The target is a protein from Bacteroidota that contains a large polyvalent protein associated domain. Its binding site combines helices bearing acidic and hydrophobic side chains with neighbouring loops and a little strand surface.

Target sequence: MAFSKENYLTEMKSMVDKAIEKLKAEKPEYVIYTVSIWTDPNAGSSSINFDSRQNSIHEVQQSNAFDKEEYEDLIEEGDLEGAELFKPETWIQRNCNPANFELRDFEEVTHADFPINWEYQKGGKCWSQLQPALTEIGNYTFNKIQEMQMDPDFELAINSKKDWYDKIWKLA

The starting design, a minibinder of 69 residues: MRLDFGFNIFVLEENGEFRLFIDNDYLEDKGIQPISDGRYSVFKLPEDRKERRKIIRNLKLLDKEERAQ

A model of the two together, with the target as the first chain:
Amino acid sequence: MAFSKENYLTEMKSMVDKAIEKLKAEKPEYVIYTVSIWTDPNAGSSSINFDSRQNSIHEVQQSNAFDKEEYEDLIEEGDLEGAELFKPETWIQRNCNPANFELRDFEEVTHADFPINWEYQKGGKCWSQLQPALTEIGNYTFNKIQEMQMDPDFELAINSKKDWYDKIWKLA
Amino acid sequence: MRLDFGFNIFVLEENGEFRLFIDNDYLEDKGIQPISDGRYSVFKLPEDRKERRKIIRNLKLLDKEERAQ
């Protein structure tokens, strides 16, 4: 199979449209703090995920509390090099991992046209085709989501080769 | 409690027990035989906090290195 940008865009826009309609119908008072759209080129699938401010604060507190405890223990033990991985400068301010979003995998789609294990087989070269298309989906979603209730600090993110929370759209 | 180390690796803590989950497709790409059926190979992490911390530190470092690529 070979990547078709037209098919990918059609599949992704349909997923986004379904997610927005489902959110309106099932959770009409949901205030969206974060949207994450990501594509797994190896699995040949994508999802759209939503998070609330309350859940983001909860996840941030848990992650940073864990790192703080490890940091303090390592300092007390005199292992200053080990402590660098847990130091306060590395603590998160927003839950940016869609695996921990409140509405994880809210809608999903499978991309039948993706080559099997596309990223692994091509050494990451798949992203030259995928990244521009996913960026178009980010733009499409950002425009479409304007009809929803959004937190003042709303962010929309898509993934990239390097990170699941890479290119970000924010309210003006 | 869930701690994520990129898309393919996470640690789940429940009632003091820590279990490491690694995506089987990721393992196969690295040439490592999966040890569990389904999506993830699952490993019980050491009960000793200092031994477990060494593993978690290595997972943080691995995640950092992969993001830099």

All structures and binding outcomes here are computed from modelled interfaces, not measured. Each round makes a mutation in the template, meaning the best design so far, and is judged against it.

Is proline in place of Phe7 worth having? This binder loop residue rests against the target's Asn159 and Trp164.

Result: Not for binding; no change is expected, and the template keeps phenylalanine. Proline lies against target Lys162 and Asp163, while binder Asp25 meets target Tyr120, so new contacts may offset those given up.

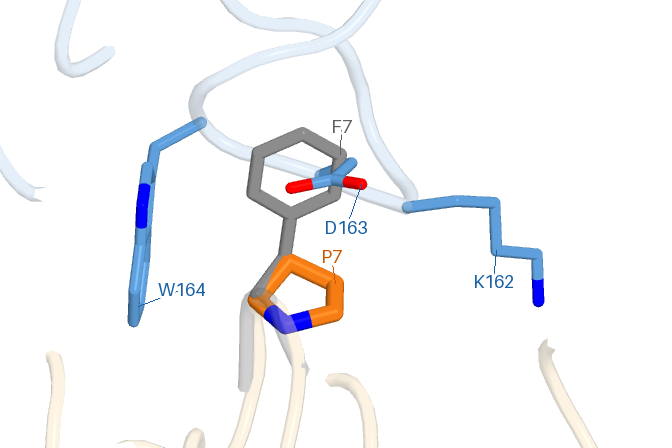
Proline in place of Phe7 near target Lys162, Asp163 and Trp164, with the old side chain overlaid in gray, the new one orange and target residues blue. In every panel, a dashed line is a polar contact in that particular model; a bond that most other predictions lack is treated as absent in the text.

Which way does binding move with tryptophan in place of Phe18? From the binder's third strand, this phenylalanine leans on target Phe66.

Result: Upward, by prediction, and the mutation enters the template. Tryptophan has the same partner, and its broader ring probably covers Phe66 more fully.

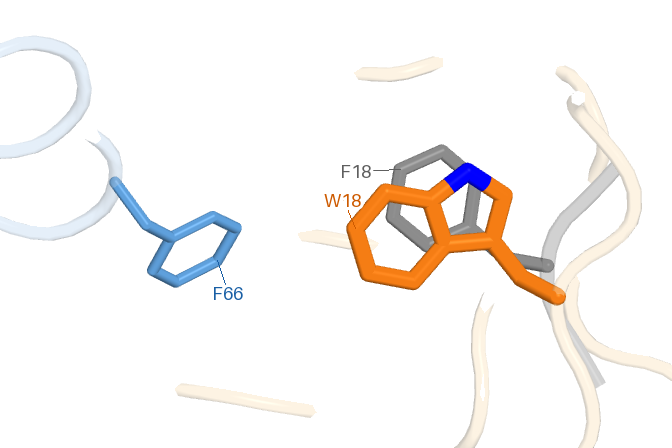
Tryptophan in place of Phe18, beside target Phe66.

Is binding impaired by isoleucine in place of Lys64? This lysine, in the binder's second helix, has no lasting contact with the target.

Result: Not at all; predicted binding is enhanced, and Ile64 is carried forward. It only grazes target Leu85, though a nonpolar side chain may suit that neighbour better. Elsewhere, binder Phe7 trades target Asn159 for Lys162, and binder Lys50 loses its salt bridge to Glu77.

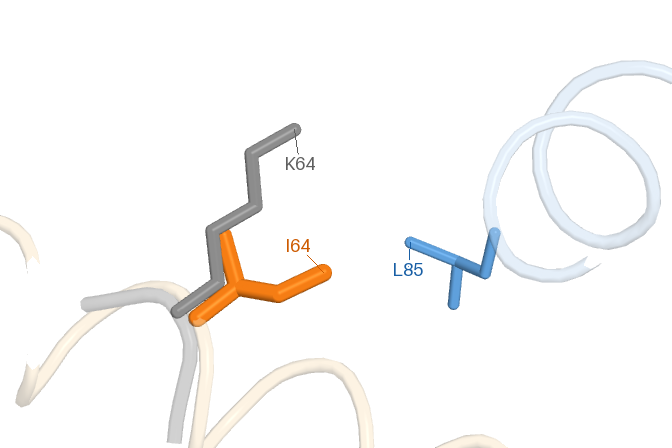
Isoleucine in place of Lys64, with target Leu85.

Would histidine in place of Arg49 pay off? This arginine in the binder's second helix lies along target Glu69 and forms salt bridges with Glu69, Glu70 and Asp73.

Result: Not in binding, which is predicted to stay about level, so Arg49 remains. Histidine holds no steady contact, which suggests that these salt bridges bring little net benefit.

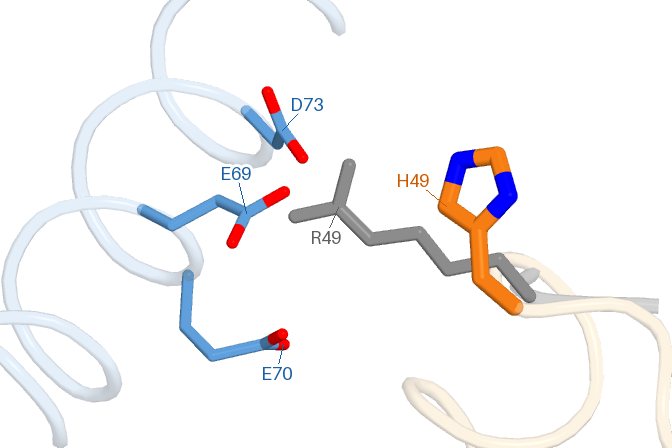
Histidine in place of Arg49, with target Glu69, Glu70 and Asp73.

Where does binding go with glycine in place of Phe7? In the current template, this loop ring nestles among target Trp38, Lys161, Lys162, Asp163 and Trp164.

Result: Downward, as modelled, and Phe7 stays. Glycine merely brushes Trp164. Since proline was tolerated earlier, the position may need some bulk or loop stiffness more than an aromatic ring as such.

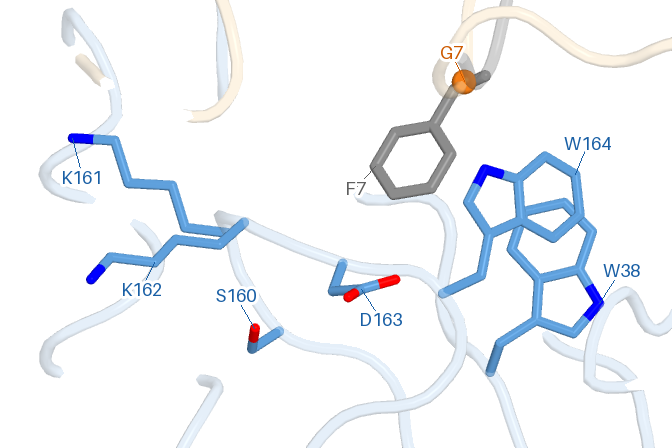
Glycine in place of Phe7, with target Trp38 and Ser160 through Trp164.

Does binding suffer with tryptophan in place of Asn8? This binder loop residue makes only glancing contact with target Tyr120.

Result: Yes, severely, in the prediction, and the template is unchanged. The variant has no reliable modelled placement, so its contacts cannot be read. The large ring may crowd the site or disturb the loop.

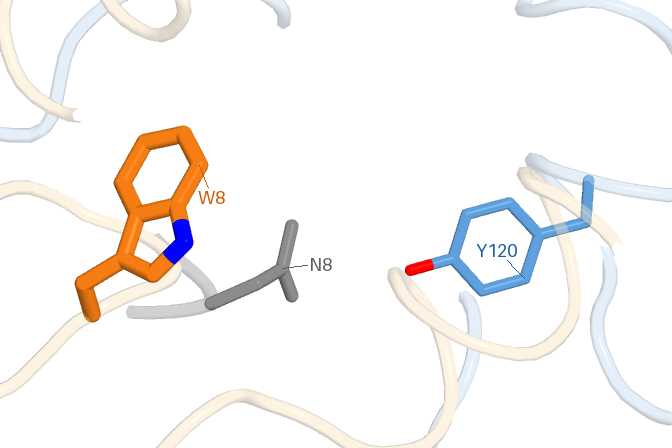
Tryptophan in place of Asn8, with target Tyr120.

Is alanine in place of Leu3 worthwhile? The leucine, on the binder's first strand, presses against target Phe66.

Result: Probably not; binding is predicted to fall, and Leu3 is kept. Alanine seems too short to reach Phe66. The binder also loses Phe7's contact with target Lys162, Arg49's salt bridge to Glu70 and Lys60's hydrogen bond to the Leu85 backbone.

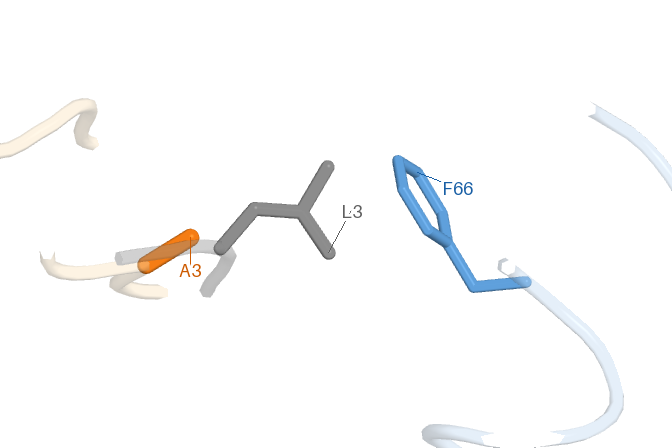
Alanine in place of Leu3, with target Phe66.

In which direction does leucine in place of Asn8 take binding? The loop asparagine, just skimming target Tyr120, resembles leucine in size but is polar.

Result: Steeply downward, by prediction, so Asn8 stays. No trustworthy bound arrangement emerges. Bulk alone now looks an unlikely explanation; the polar amide, or the backbone shapes asparagine allows, may matter.

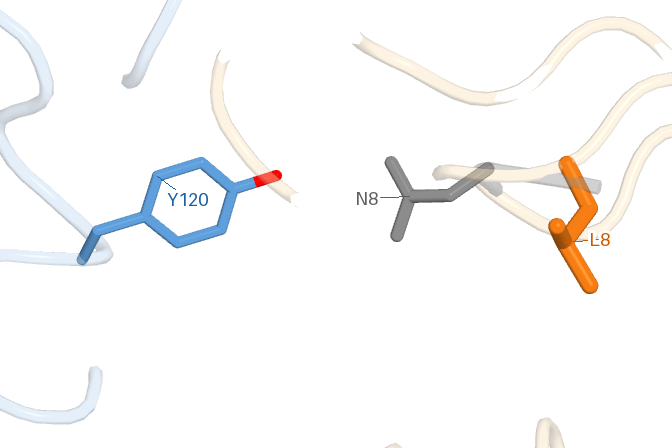
Leucine in place of Asn8, with target Tyr120.

Is binding weakened by tyrosine in place of Arg49? The binder's helical arginine pairs with target Glu69, Glu70 and Asp73.

Result: Yes, it is predicted to weaken, and the mutation is dropped. Tyrosine hydrogen bonds to Asp73, while binder Phe7 loses target Trp38 and binder Lys60 its bond to the Leu85 backbone. Histidine shed the salt bridges without apparent cost, so the trouble may lie in accommodating the larger ring.

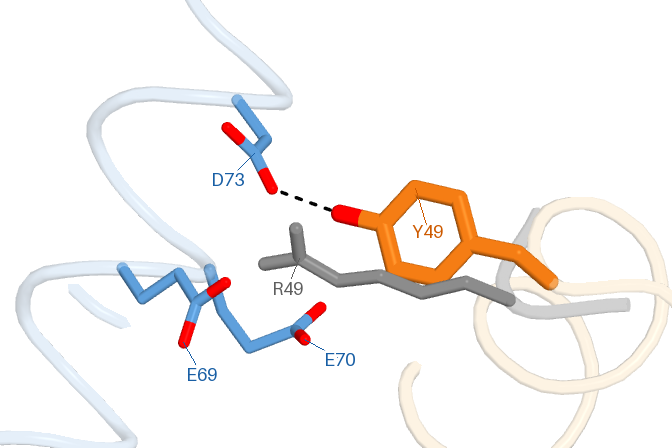
Tyrosine in place of Arg49, with target Glu69, Glu70 and Asp73.

Is there a case for glutamine in place of Lys50? In the template, this lysine on the second helix scarcely reaches target Glu77.

Result: Not for binding; little difference is expected, and Lys50 remains. Glutamine touches Glu77 just as lightly. Binder Arg49's bridge to target Glu70 and Lys60's bond to the Leu85 backbone disappear, suggesting that neither is essential.

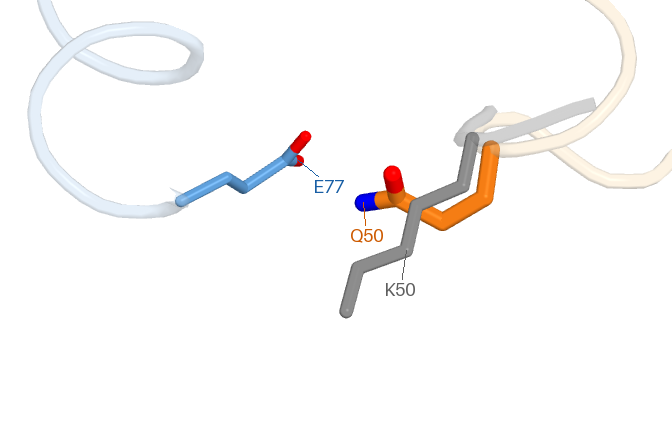
Glutamine in place of Lys50, with target Glu77.

Which way does binding shift with phenylalanine in place of Tyr26? This tyrosine, in the binder's first helix, lightly touches target Tyr120.

Result: Downward, as computed, and Tyr26 is retained. Phenylalanine sits more fully against Tyr120, while binder Phe7 loses target Lys162. The missing hydroxyl may matter, but the contacts do not show how.

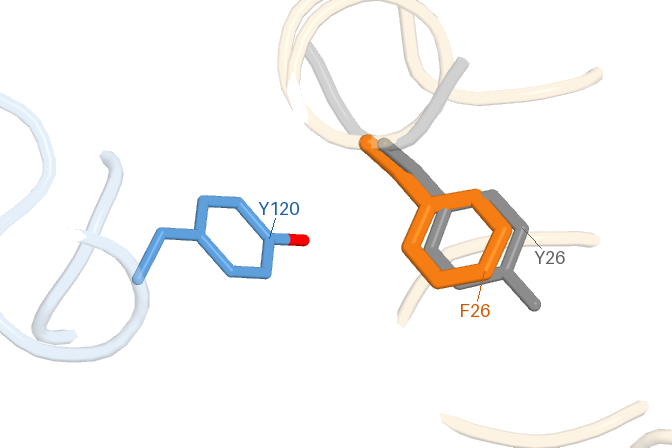
Phenylalanine in place of Tyr26, with target Tyr120.

Is binding harmed by methionine in place of Asn8? A flexible, nonpolar chain replaces the binder loop amide at the fringe of target Tyr120.

Result: Yes, a large loss is predicted, and the template stands. The variant cannot be placed with confidence. Tryptophan, leucine and methionine differ in shape yet fare alike, hinting that this loop needs asparagine's polarity or geometry.

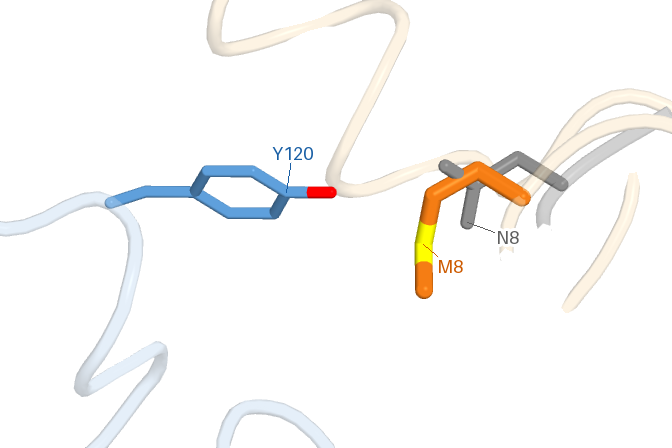
Methionine in place of Asn8, with target Tyr120.

Is isoleucine in place of Arg57 worth making? From the binder's second helix, the arginine forms a salt bridge with target Asp79 and lies over Gly82.

Result: Probably, yes. A large gain in binding is predicted, and this becomes the template. Isoleucine settles against target Leu85 and Phe86, and burying that hydrophobic patch plausibly outweighs the salt bridge. Binder Met1 gains target Gln62 and binder Lys50 regains its bridge to Glu77, while binder Ile56 leaves Phe66 and Lys60 loses its bond to the Leu85 backbone.

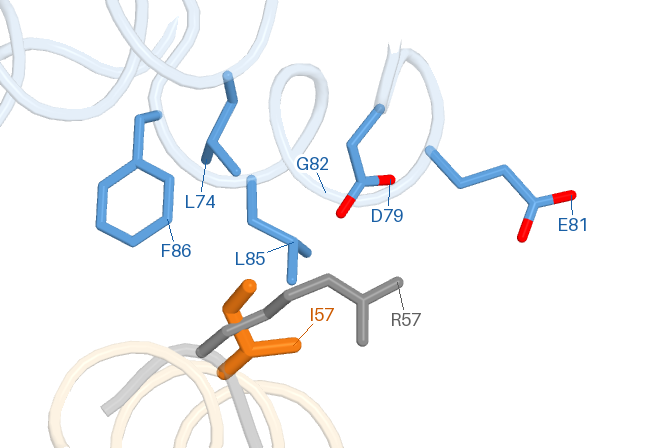
Isoleucine in place of Arg57, with target Asp79, Gly82, Leu85 and Phe86.

Where does binding head with tryptophan in place of Arg53? This arginine in the binder's second helix bridges to target Glu70, Asp73 and Glu77 and rests on Leu74.

Result: Sharply downward, in the prediction, so Arg53 stays. The complex is too uncertain to interpret, but a bulky neutral ring presumably suits this acidic cluster poorly.

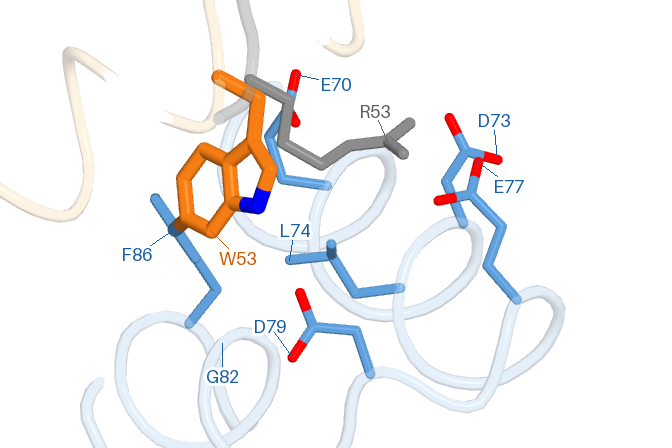
Tryptophan in place of Arg53, with target Glu70, Asp73, Leu74 and Glu77.

Does arginine in place of Tyr26 impair binding? In the present template, this first-helix tyrosine sits against target Tyr120.

Result: Yes, modelled binding is impaired, and tyrosine is kept. Arginine hardly meets Tyr120, and binder Asn8 loses the hydrogen bond it makes to that residue in the template. With phenylalanine also falling short, both ring and hydroxyl may contribute.

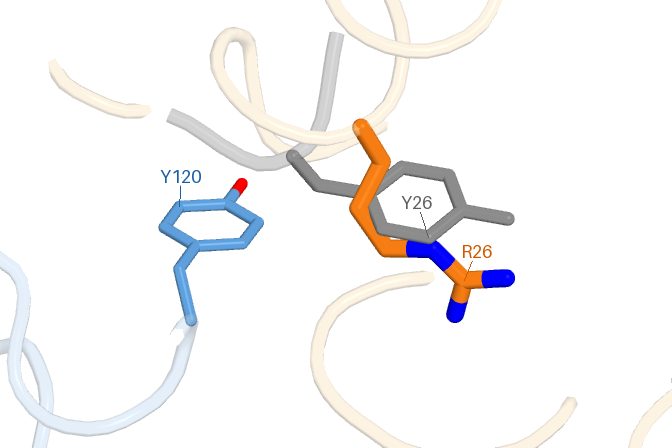
Arginine in place of Tyr26, with target Tyr120.

Would histidine in place of Arg53 be worth it? The binder's arginine lies across target Leu74, pairing with Glu70, Asp73 and Glu77.

Result: Probably not; binding is predicted to fall a long way, and the template holds. Histidine touches and hydrogen bonds to Glu70 alone. Binder Arg49 and Lys50 lose their bridges to Glu70 and Glu77, and Met1 leaves target Gln62, although binder Asp25 and Ile57 pick up Asn117 and Leu74. Like tryptophan, histidine probably lacks the charge and flexible reach this cluster needs.

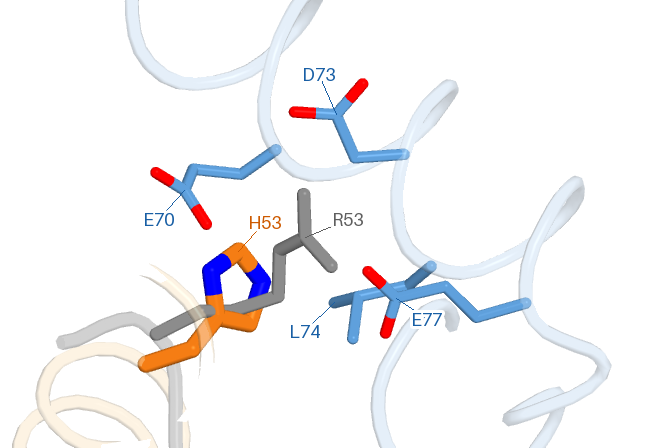
Histidine in place of Arg53, with target Glu70, Asp73, Leu74 and Glu77.

The best design overall carries tryptophan in place of Phe18, isoleucine in place of Arg57 and isoleucine in place of Lys64. It is predicted to bind far better than the start, with a confidently modelled interface.

Its sequence: MRLDFGFNIFVLEENGEWRLFIDNDYLEDKGIQPISDGRYSVFKLPEDRKERRKIIINLKLLDIEERAQ

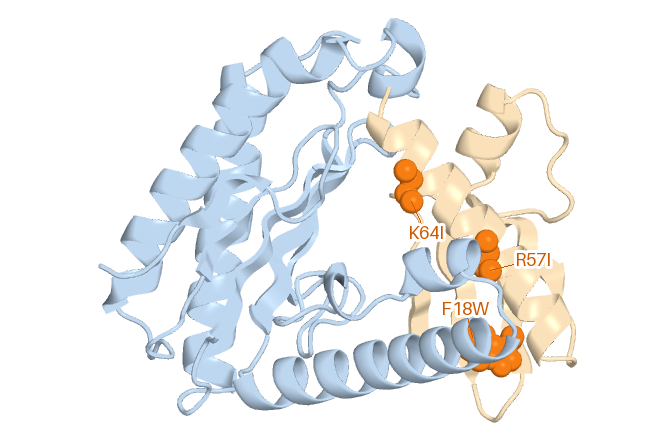
The whole final complex, with the target pale blue, the binder pale orange and side chains that differ from the start as orange spheres.

What, then, does this target want from a binder? The predictions favor hydrophobic side chains over its helical patches: binder Leu3 and Trp18 against target Phe66, Ile57 against Leu85 and Phe86, and Ile64 nearby. At the cluster of target Glu70, Asp73 and Glu77, they favor a long, positively charged arginine at binder position 53. Charge seems less important at binder positions 49 and 50, which tolerate histidine and glutamine respectively.

Around target Tyr120, the predictions favor keeping binder Asn8 and Tyr26, and by the target loop around Lys162, phenylalanine or proline at binder position 7. They argue against trimming position 3 to alanine or 7 to glycine, hydrophobic replacements at 8, phenylalanine or arginine at 26, tyrosine at 49, and tryptophan or histidine at 53.